Nanobody variants against a cyclic nucleotide-binding domain protein

The surface this nanobody covers is mostly helical, a patch of leucine, phenylalanine and other nonpolar side chains with a few charged ones alongside. It belongs to our target, a cyclic nucleotide-binding domain-containing protein from Alphaproteobacteria. All structures here are predicted, and every verdict on binding is computed from them rather than measured.

Target sequence: MIPADLAARALALGVHPPFDRLSAAELLLVARYFRRRVHAPGEIVLPAGQVAERLMVVMDGTALVADGPASSVFDAASTLFGLPIRADYRAGPDGAEILSLARPHLFTLARECPDFIVGFLSFEAGSA

Starting nanobody: QVQLQESGGGLVQPGGSLRLSCAASGFTLDDYVMSWVRQAPGEGREWVSRIIPGDGRTYYADSVKGRFTIARDNVKNTLYLLMDSLKSDDTAVYYCARLNIDLDRLRFSFYWGQGTQVTVSS

Predicted starting complex, target first:
């Protein structure tokens, strides 16, 4: 039996690359490790300067980086390659609802599901 | 000791074909996500193709899809890039790359070969 809130979270994650590369079973497994937060307009979500401790997925609202739109999944370069975040990420003018995943869980998923990794490698422009 | 050695580059006419090889030593190719990445003069690196461990699903950049084929020979521990219908904008140094996942440091990194030059000109 699958809890309804966990199933809803898994379905919502499944529309966001690279999570759209996971099976339903894989999404259900990872969904329990995401943490949900609602951010006020203009609130800093990830400050520049440090390695991101969590991967962020925007579920509602928007995020901004360096005064332009951010990806709905961020900061992949920082979380995967250990690079310092280059600019502050902020919730947009209507705020943002964000699911986040701690780096150890992200790396466990990456090790187990190589197909999932391929989606993130499009964000690695500086490491090549 | 880990080594990647590319070969098979050269000068070829537009519409021609080449096969690149990447001989791996010090590790088993089938255990890693392997990639071909190219760099044209004065440009950044552009990924070309990838193959995942085990079942060997393959991925291609849109610029090469339908023309290039990545393949893995586990007996020879060699990665290939079969390039058909070559165009002048395929001119680049082609690198073989191994993705490293460091679970202690929680980092991806790449191990790179030396590269092999492909030149497509009339």
């Amino acid at each position: 039996m699958i809890p309804a809130d966990l199933a809803a979270r898994a379905l919502a994650l499944g529309v966001h690359p690279p999570f759209d590369r996971l099976s339903a079973a894989e999404l259900l497994l990872v969904a329990r490790y995401f943490r949900r937060r609602v951010h006020a307009p203009g609130e800093i979500v990830l400050p520049a300067g440090q390695v991101a401790e969590r991967l962020m997925v925007v579920m509602d609202g928007t995020a901004l980086v360096a005064d332009g739109p951010a990806s709905s999944v961020f900061d992949a370069a920082s979380t995967l390659f250990g690079l310092p975040i280059r600019a502050d990420y902020r919730a947009g003018p209507d705020g943002a609802e964000i699911l986040s995943l701690a780096r150890p869980h992200l790396f466990t998923l990456a090790r187990e599901c190589p197909d999932f990794i391929v989606g993130f490698l499009s964000f690695e422009a500086g490491s090549a | 000791q880990v080594q990647l050695q590319e070969s098979g580059g050269g000068l070829v006419q537009p519409g021609g074909s080449l096969r690149l090889s990447c001989a791996a030593s010090g590790f088993t190719l089938d255990d890693y996500v392997m990639s071909w990445v190219r760099q044209a003069p004065g440009e950044g690196r552009e990924w070309v193709s990838r193959i995942i461990p085990g079942d060997g699903r393959t991925y291609y950049a849109d610029s090469v899809k339908g023309r290039f084929t990545i393949a893995r020979d586990n007996v020879k521990n060699t990665l290939y890039l079969l390039m058909d219908s070559l165009k002048s904008d395929d001119t680049a140094v082609y690198y073989c790359a191994r993705l490293n996942i460091d679970l202690d440091r929680l980092r991806f990194s790449f191990y790179w070969g030396q590269g092999t030059q492909v030149t497509v000109s009339s």

Residues are numbered sequentially along each chain, without an antibody numbering scheme. In the starting model, the binder's CDR2 loop lies against target Pro114, Asp115, Val118 and Leu121, while CDR3 covers the area around target Leu80, Phe81 and Phe107. Each round makes one edit to the running best, which at first is the starting nanobody.

1. We begin with Phe108→Asp in the binder's CDR3. The phenylalanine packs against target Leu80, Phe81, Phe107, Ala110, Ile117 and Leu121, and its backbone hydrogen-bonds to that of Leu80. The edit is predicted to be strongly deleterious and is dropped. The variant cannot be placed reliably on the target, probably because a carboxylate is costly to bury among nonpolar side chains.

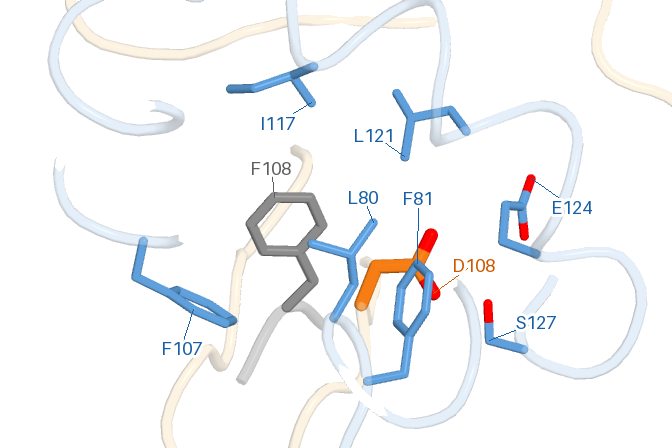
Phe108→Asp laid onto the earlier design's pose, with the old side chain in gray, the new one in orange, and target residues including Leu80, Phe81, Phe107 and Ile117 in blue. These views use one predicted model apiece and draw its polar contacts as dashes; the text goes by what most predictions agree on, which may be fewer bonds.

2. Val33→Ile changes a CDR1 residue that only grazes target Pro114. The variant is predicted to bind better and becomes the running best. Ile33 rests against both Pro114 and Ile117 of the target, so its extra carbon likely fills a gap over this nonpolar surface.

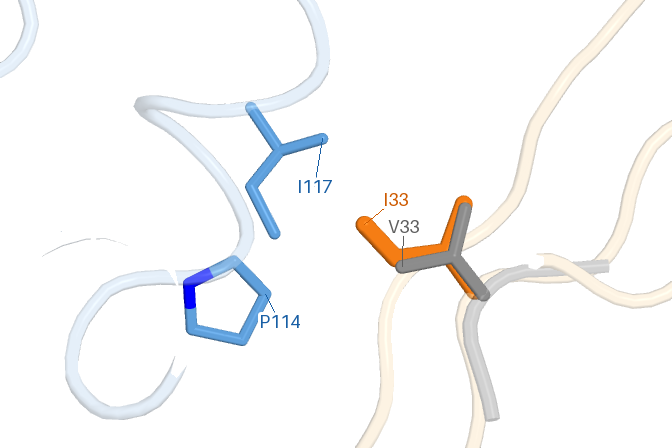
Val33→Ile beside target Pro114 and Ile117.

3. In CDR3, Leu106→Val replaces a residue that contacts target Arg103, Pro104 and Phe107 and hydrogen-bonds to Arg103 through its backbone. Predicted binding is worse, so leucine stays. The model gives no dependable pose. One possibility is that valine, which branches right next to the backbone, disfavors the shape the loop needs here.

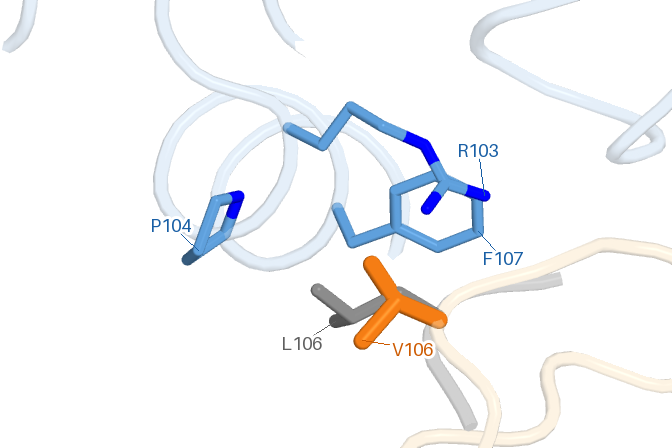
Leu106→Val with target Arg103, Pro104 and Phe107.

4. Next is Phe108→Glu. In the running best, this binder ring touches target Leu80, Phe81, Phe107, Ala110 and Ile117, and the backbone bond to Leu80 is in place. The variant is predicted to bind far worse and is set aside. Its pose is uncertain, but glutamate's longer reach evidently offers no rescue, which suggests that the site rejects the charge it shares with aspartate.

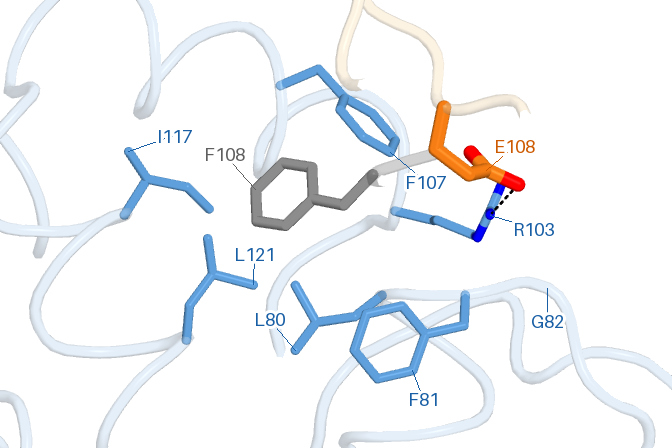
Phe108→Glu among target residues including Leu80, Phe81, Phe107 and Ile117.

5. Leu99→Val shortens a CDR3 side chain that lightly brushes target Ile117 and Leu121. The edit is predicted to be deleterious and is not kept. Val99 packs against target Leu121, and other contacts shift. Binder Ile33 trades target Ile117 for Val118, binder Trp47 meets target Ser122, and binder Arg50 hydrogen-bonds to the target's Leu121 backbone. Meanwhile, binder Pro53 and Leu103 lose target Pro114 and Phe107, respectively. These mixed changes do not clearly explain the result.

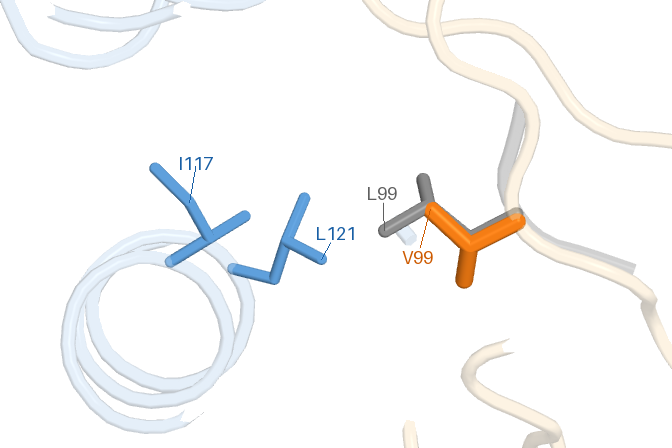
Leu99→Val near target Ile117 and Leu121.

6. We turn to CDR2 with Arg50→Tyr, where the arginine lies against target Val118 and Leu121. This variant is predicted to bind worse, leaving the running best unchanged. Tyrosine touches the same residues, so the contacts alone do not account for the difference. Arginine's charge or flexibility may matter.

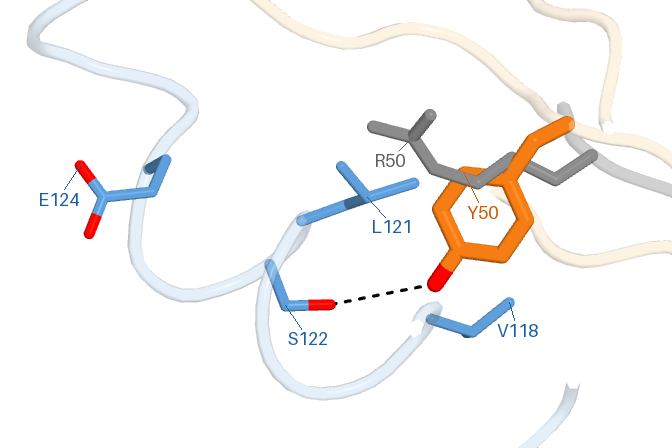
Arg50→Tyr with target Val118, Leu121, Ser122 and Glu124.

7. Phe108→His exchanges the binder ring that sits among target Leu80, Phe81, Phe107, Ala110 and Ile117. The prediction is for much worse binding, and phenylalanine is retained. No trustworthy pose emerges. Histidine is aromatic but smaller and more polar, so a flat ring alone seems insufficient for this hydrophobic pocket.

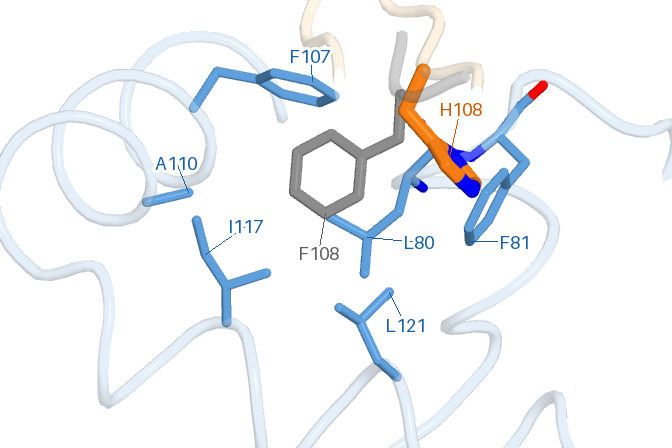
Phe108→His laid onto the earlier design's pose, with target residues including Leu80, Phe81, Phe107 and Ala110.

8. Phe108→Trp puts a larger ring at the same binder position, where phenylalanine meets target Leu80, Phe81, Phe107, Ala110 and Ile117. It is predicted to be strongly deleterious and is discarded. With the binder's placement unresolved, we can only infer that the indole is too bulky or the wrong shape for the pocket.

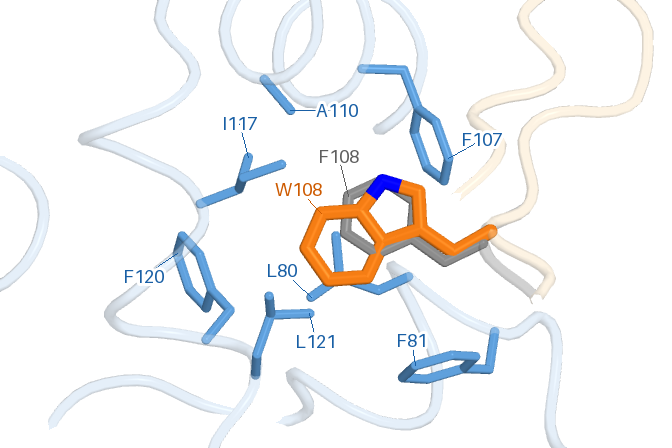
Phe108→Trp among target residues including Leu80, Phe81, Phe107 and Phe120.

9. With Arg50→Met, an uncharged, flexible chain replaces the binder arginine that contacts target Val118 and Leu121. The variant is predicted to bind far worse, so arginine remains. The model does not settle on a bound arrangement. Methionine resembles arginine's nonpolar stem, which suggests that the missing polar head contributes something.

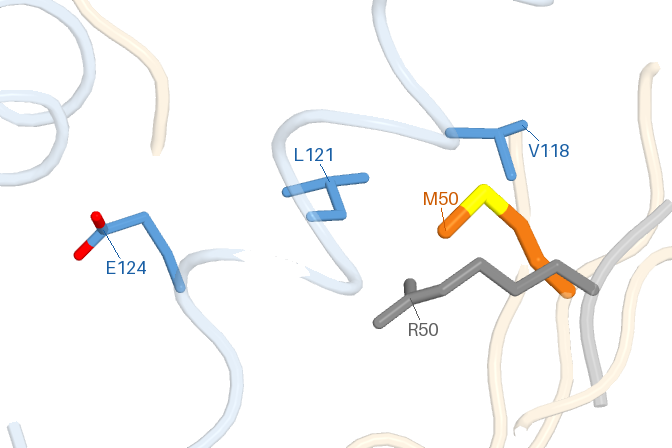
Arg50→Met near target Val118, Leu121 and Glu124.

10. Phe110→Leu alters a CDR3 residue resting on target Phe81 and Leu121. The edit is predicted to be deleterious and is not carried forward. The pose is too uncertain for us to read new contacts. Leucine is still hydrophobic, but it may span these target residues less well than a broad ring does.

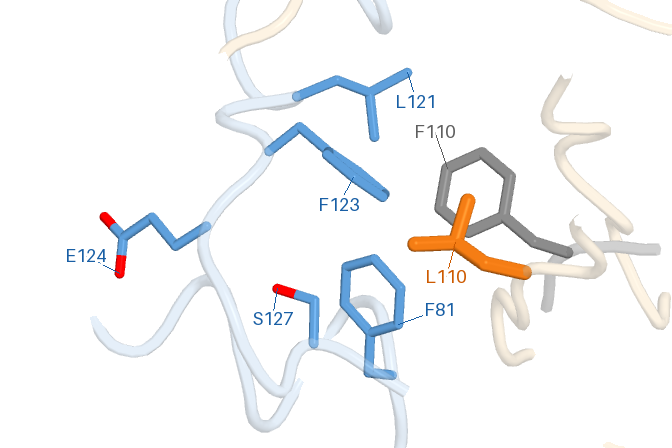
Phe110→Leu with target residues including Phe81, Leu121 and Phe123.

11. Arg50→Val puts a short, branched side chain where the binder's arginine reaches target Val118 and Leu121. Binding is predicted to be much worse, and the running best stands. There is no reliable pose to inspect. Valine and methionine both cost more than tyrosine, consistent with a preference for a long side chain with a polar tip.

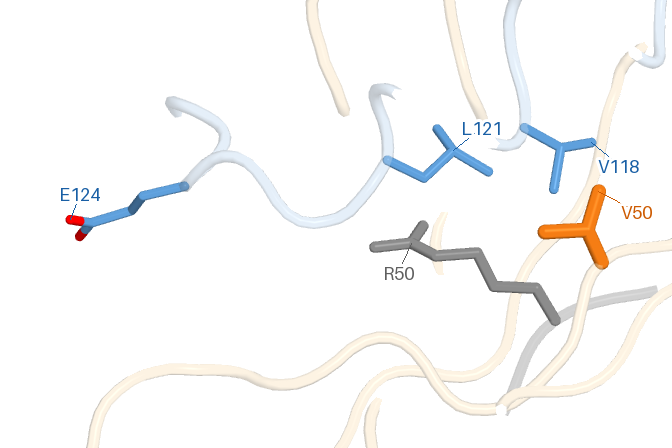
Arg50→Val near target Val118, Leu121 and Glu124.

12. Leu106→Pro revisits the binder leucine that touches target Arg103, Pro104 and Phe107 and makes a backbone hydrogen bond to Arg103. The edit is predicted to be beneficial and joins Ile33 in the running best. Proline keeps the hydrogen bond but packs only against target Phe107. Elsewhere, binder Ile33, Trp47 and Phe108 gain contacts with target Val118, Ser122 and Leu106, respectively, while binder Leu103 loses target Phe107 and Arg111. Proline's ring may hold CDR3 in a suitable shape. Read alongside the valine result, this suggests that backbone geometry counts for more here than side-chain size.

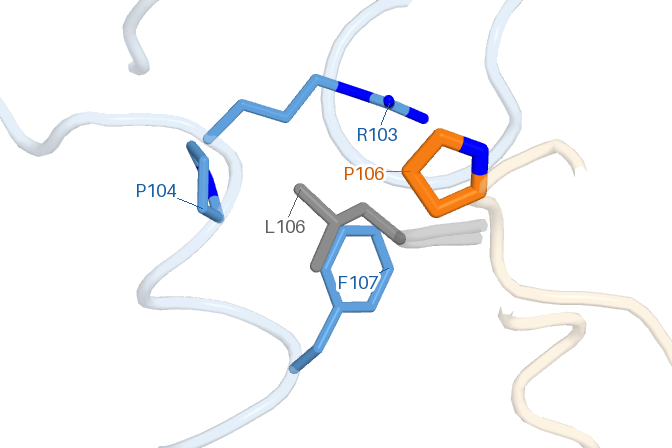
Leu106→Pro with target Arg103, Pro104 and Phe107.

13. Phe108→Ile replaces the binder ring that now contacts target Leu80, Phe81, Leu106, Phe107, Ala110 and Ile117. The variant is predicted to bind worse and is not adopted. Isoleucine preserves the backbone bond to target Leu80 and much of the packing, but misses target Leu106 and Ala110. Binder Ile33 also loses target Ile117, while binder Leu103 regains target Arg111. The penalty is milder than for the other replacements of Phe108, probably because isoleucine suits the pocket's chemistry while filling it incompletely.

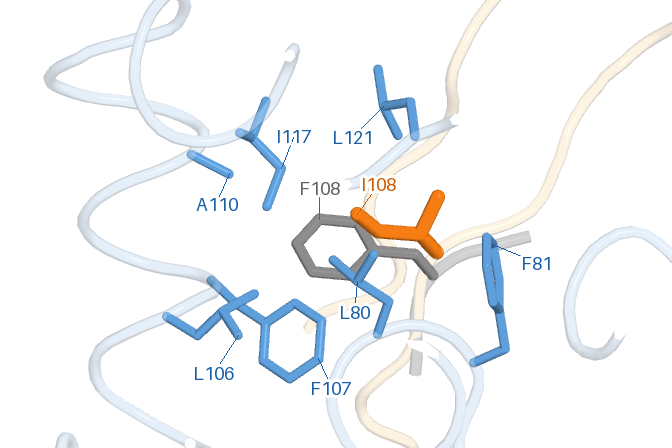
Phe108→Ile among target residues including Leu80, Phe81, Leu106, Phe107 and Ala110.

14. Arg57→Tyr changes a CDR2 arginine that forms salt bridges with target Glu26 and Asp115 and also packs against Asp115. This edit is predicted to be strongly deleterious, so it is dropped. The variant's position on the target is unclear. The likely cause is the loss of a positive charge facing these carboxylates, which a hydroxyl cannot replace.

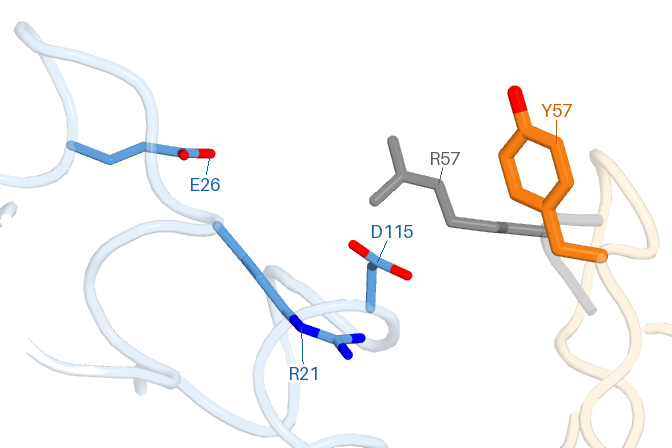
Arg57→Tyr with target Arg21, Glu26 and Asp115.

15. Also in CDR2, Ile52→Thr replaces a side chain that leans on target Pro114. The variant is predicted to bind better and becomes the running best. Threonine keeps that contact, packs against target Asp115 and hydrogen-bonds to it, while binder Phe110 loses a contact with target Ala128. A small side chain with both a methyl and a hydroxyl seems well suited to this boundary between nonpolar and charged surface.

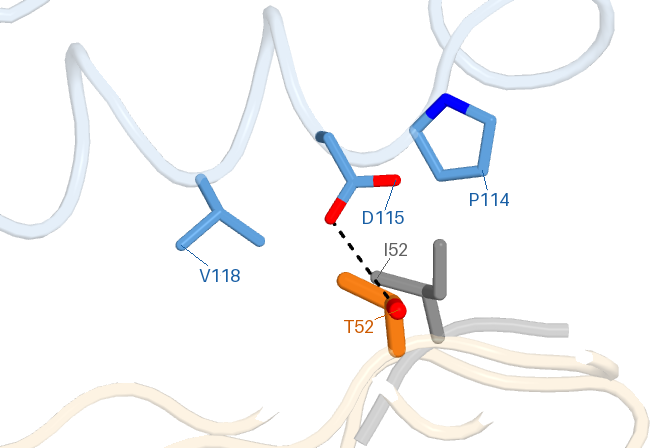
Ile52→Thr beside target Pro114, Asp115 and Val118.

16. Arg57→Phe replaces the binder arginine that pairs with target Glu26 and Asp115 and now also hydrogen-bonds to the backbone of target Arg21. Predicted binding is far worse, and arginine is kept. Phenylalanine makes no consistent contact with the target, although binder Arg50 gains one with target Val118. As with tyrosine, an aromatic ring appears unable to stand in for the charged interactions.

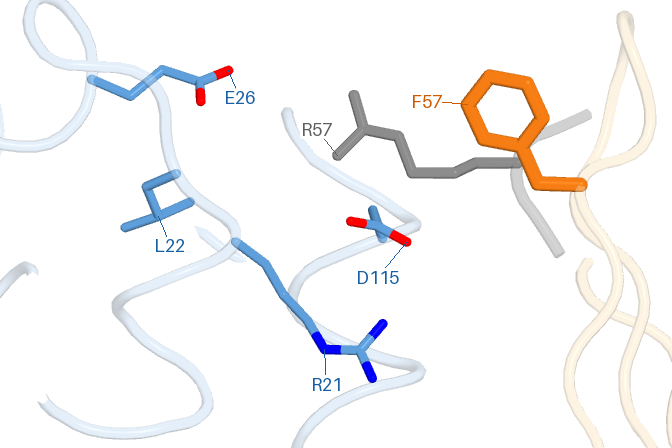
Arg57→Phe with target Arg21, Leu22, Glu26 and Asp115.

The best design overall carries Val33→Ile, Ile52→Thr and Leu106→Pro. It is predicted to bind far better than the starting nanobody, and its interface is modelled with confidence.

Final sequence: QVQLQESGGGLVQPGGSLRLSCAASGFTLDDYIMSWVRQAPGEGREWVSRITPGDGRTYYADSVKGRFTIARDNVKNTLYLLMDSLKSDDTAVYYCARLNIDLDRPRFSFYWGQGTQVTVSS

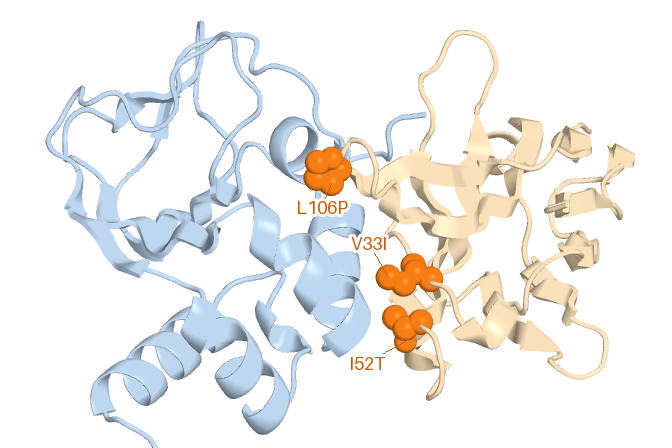
The whole final complex, with the target in pale blue, the binder in pale orange, and the side chains that differ from the start (Ile33, Thr52 and Pro106) as orange spheres.

What does this target want from a binder? In CDR3, the predictions favor phenylalanine at position 108, filling the pocket formed by target Leu80, Phe81, Leu106, Phe107, Ala110 and Ile117. Acidic, polar or larger side chains there are especially costly, and even isoleucine falls short. The predictions also favor binder Phe110 over leucine against target Phe81 and Leu121, and binder Leu99 over valine. At binder position 106 they prefer proline to leucine, and leucine to valine, perhaps for reasons of loop shape.

In CDR1 and CDR2, the predictions favor the nonpolar reach of Ile33 toward target Pro114, Ile117 and Val118, and a small hydrogen-bonding residue, Thr52, beside target Asp115. They favor arginine at binder position 50, where the final model shows it packing against target Leu121 and bonding to that residue's backbone, and at position 57, facing target Glu26 and Asp115. Trading either arginine for a nonpolar or aromatic side chain is expected to weaken binding.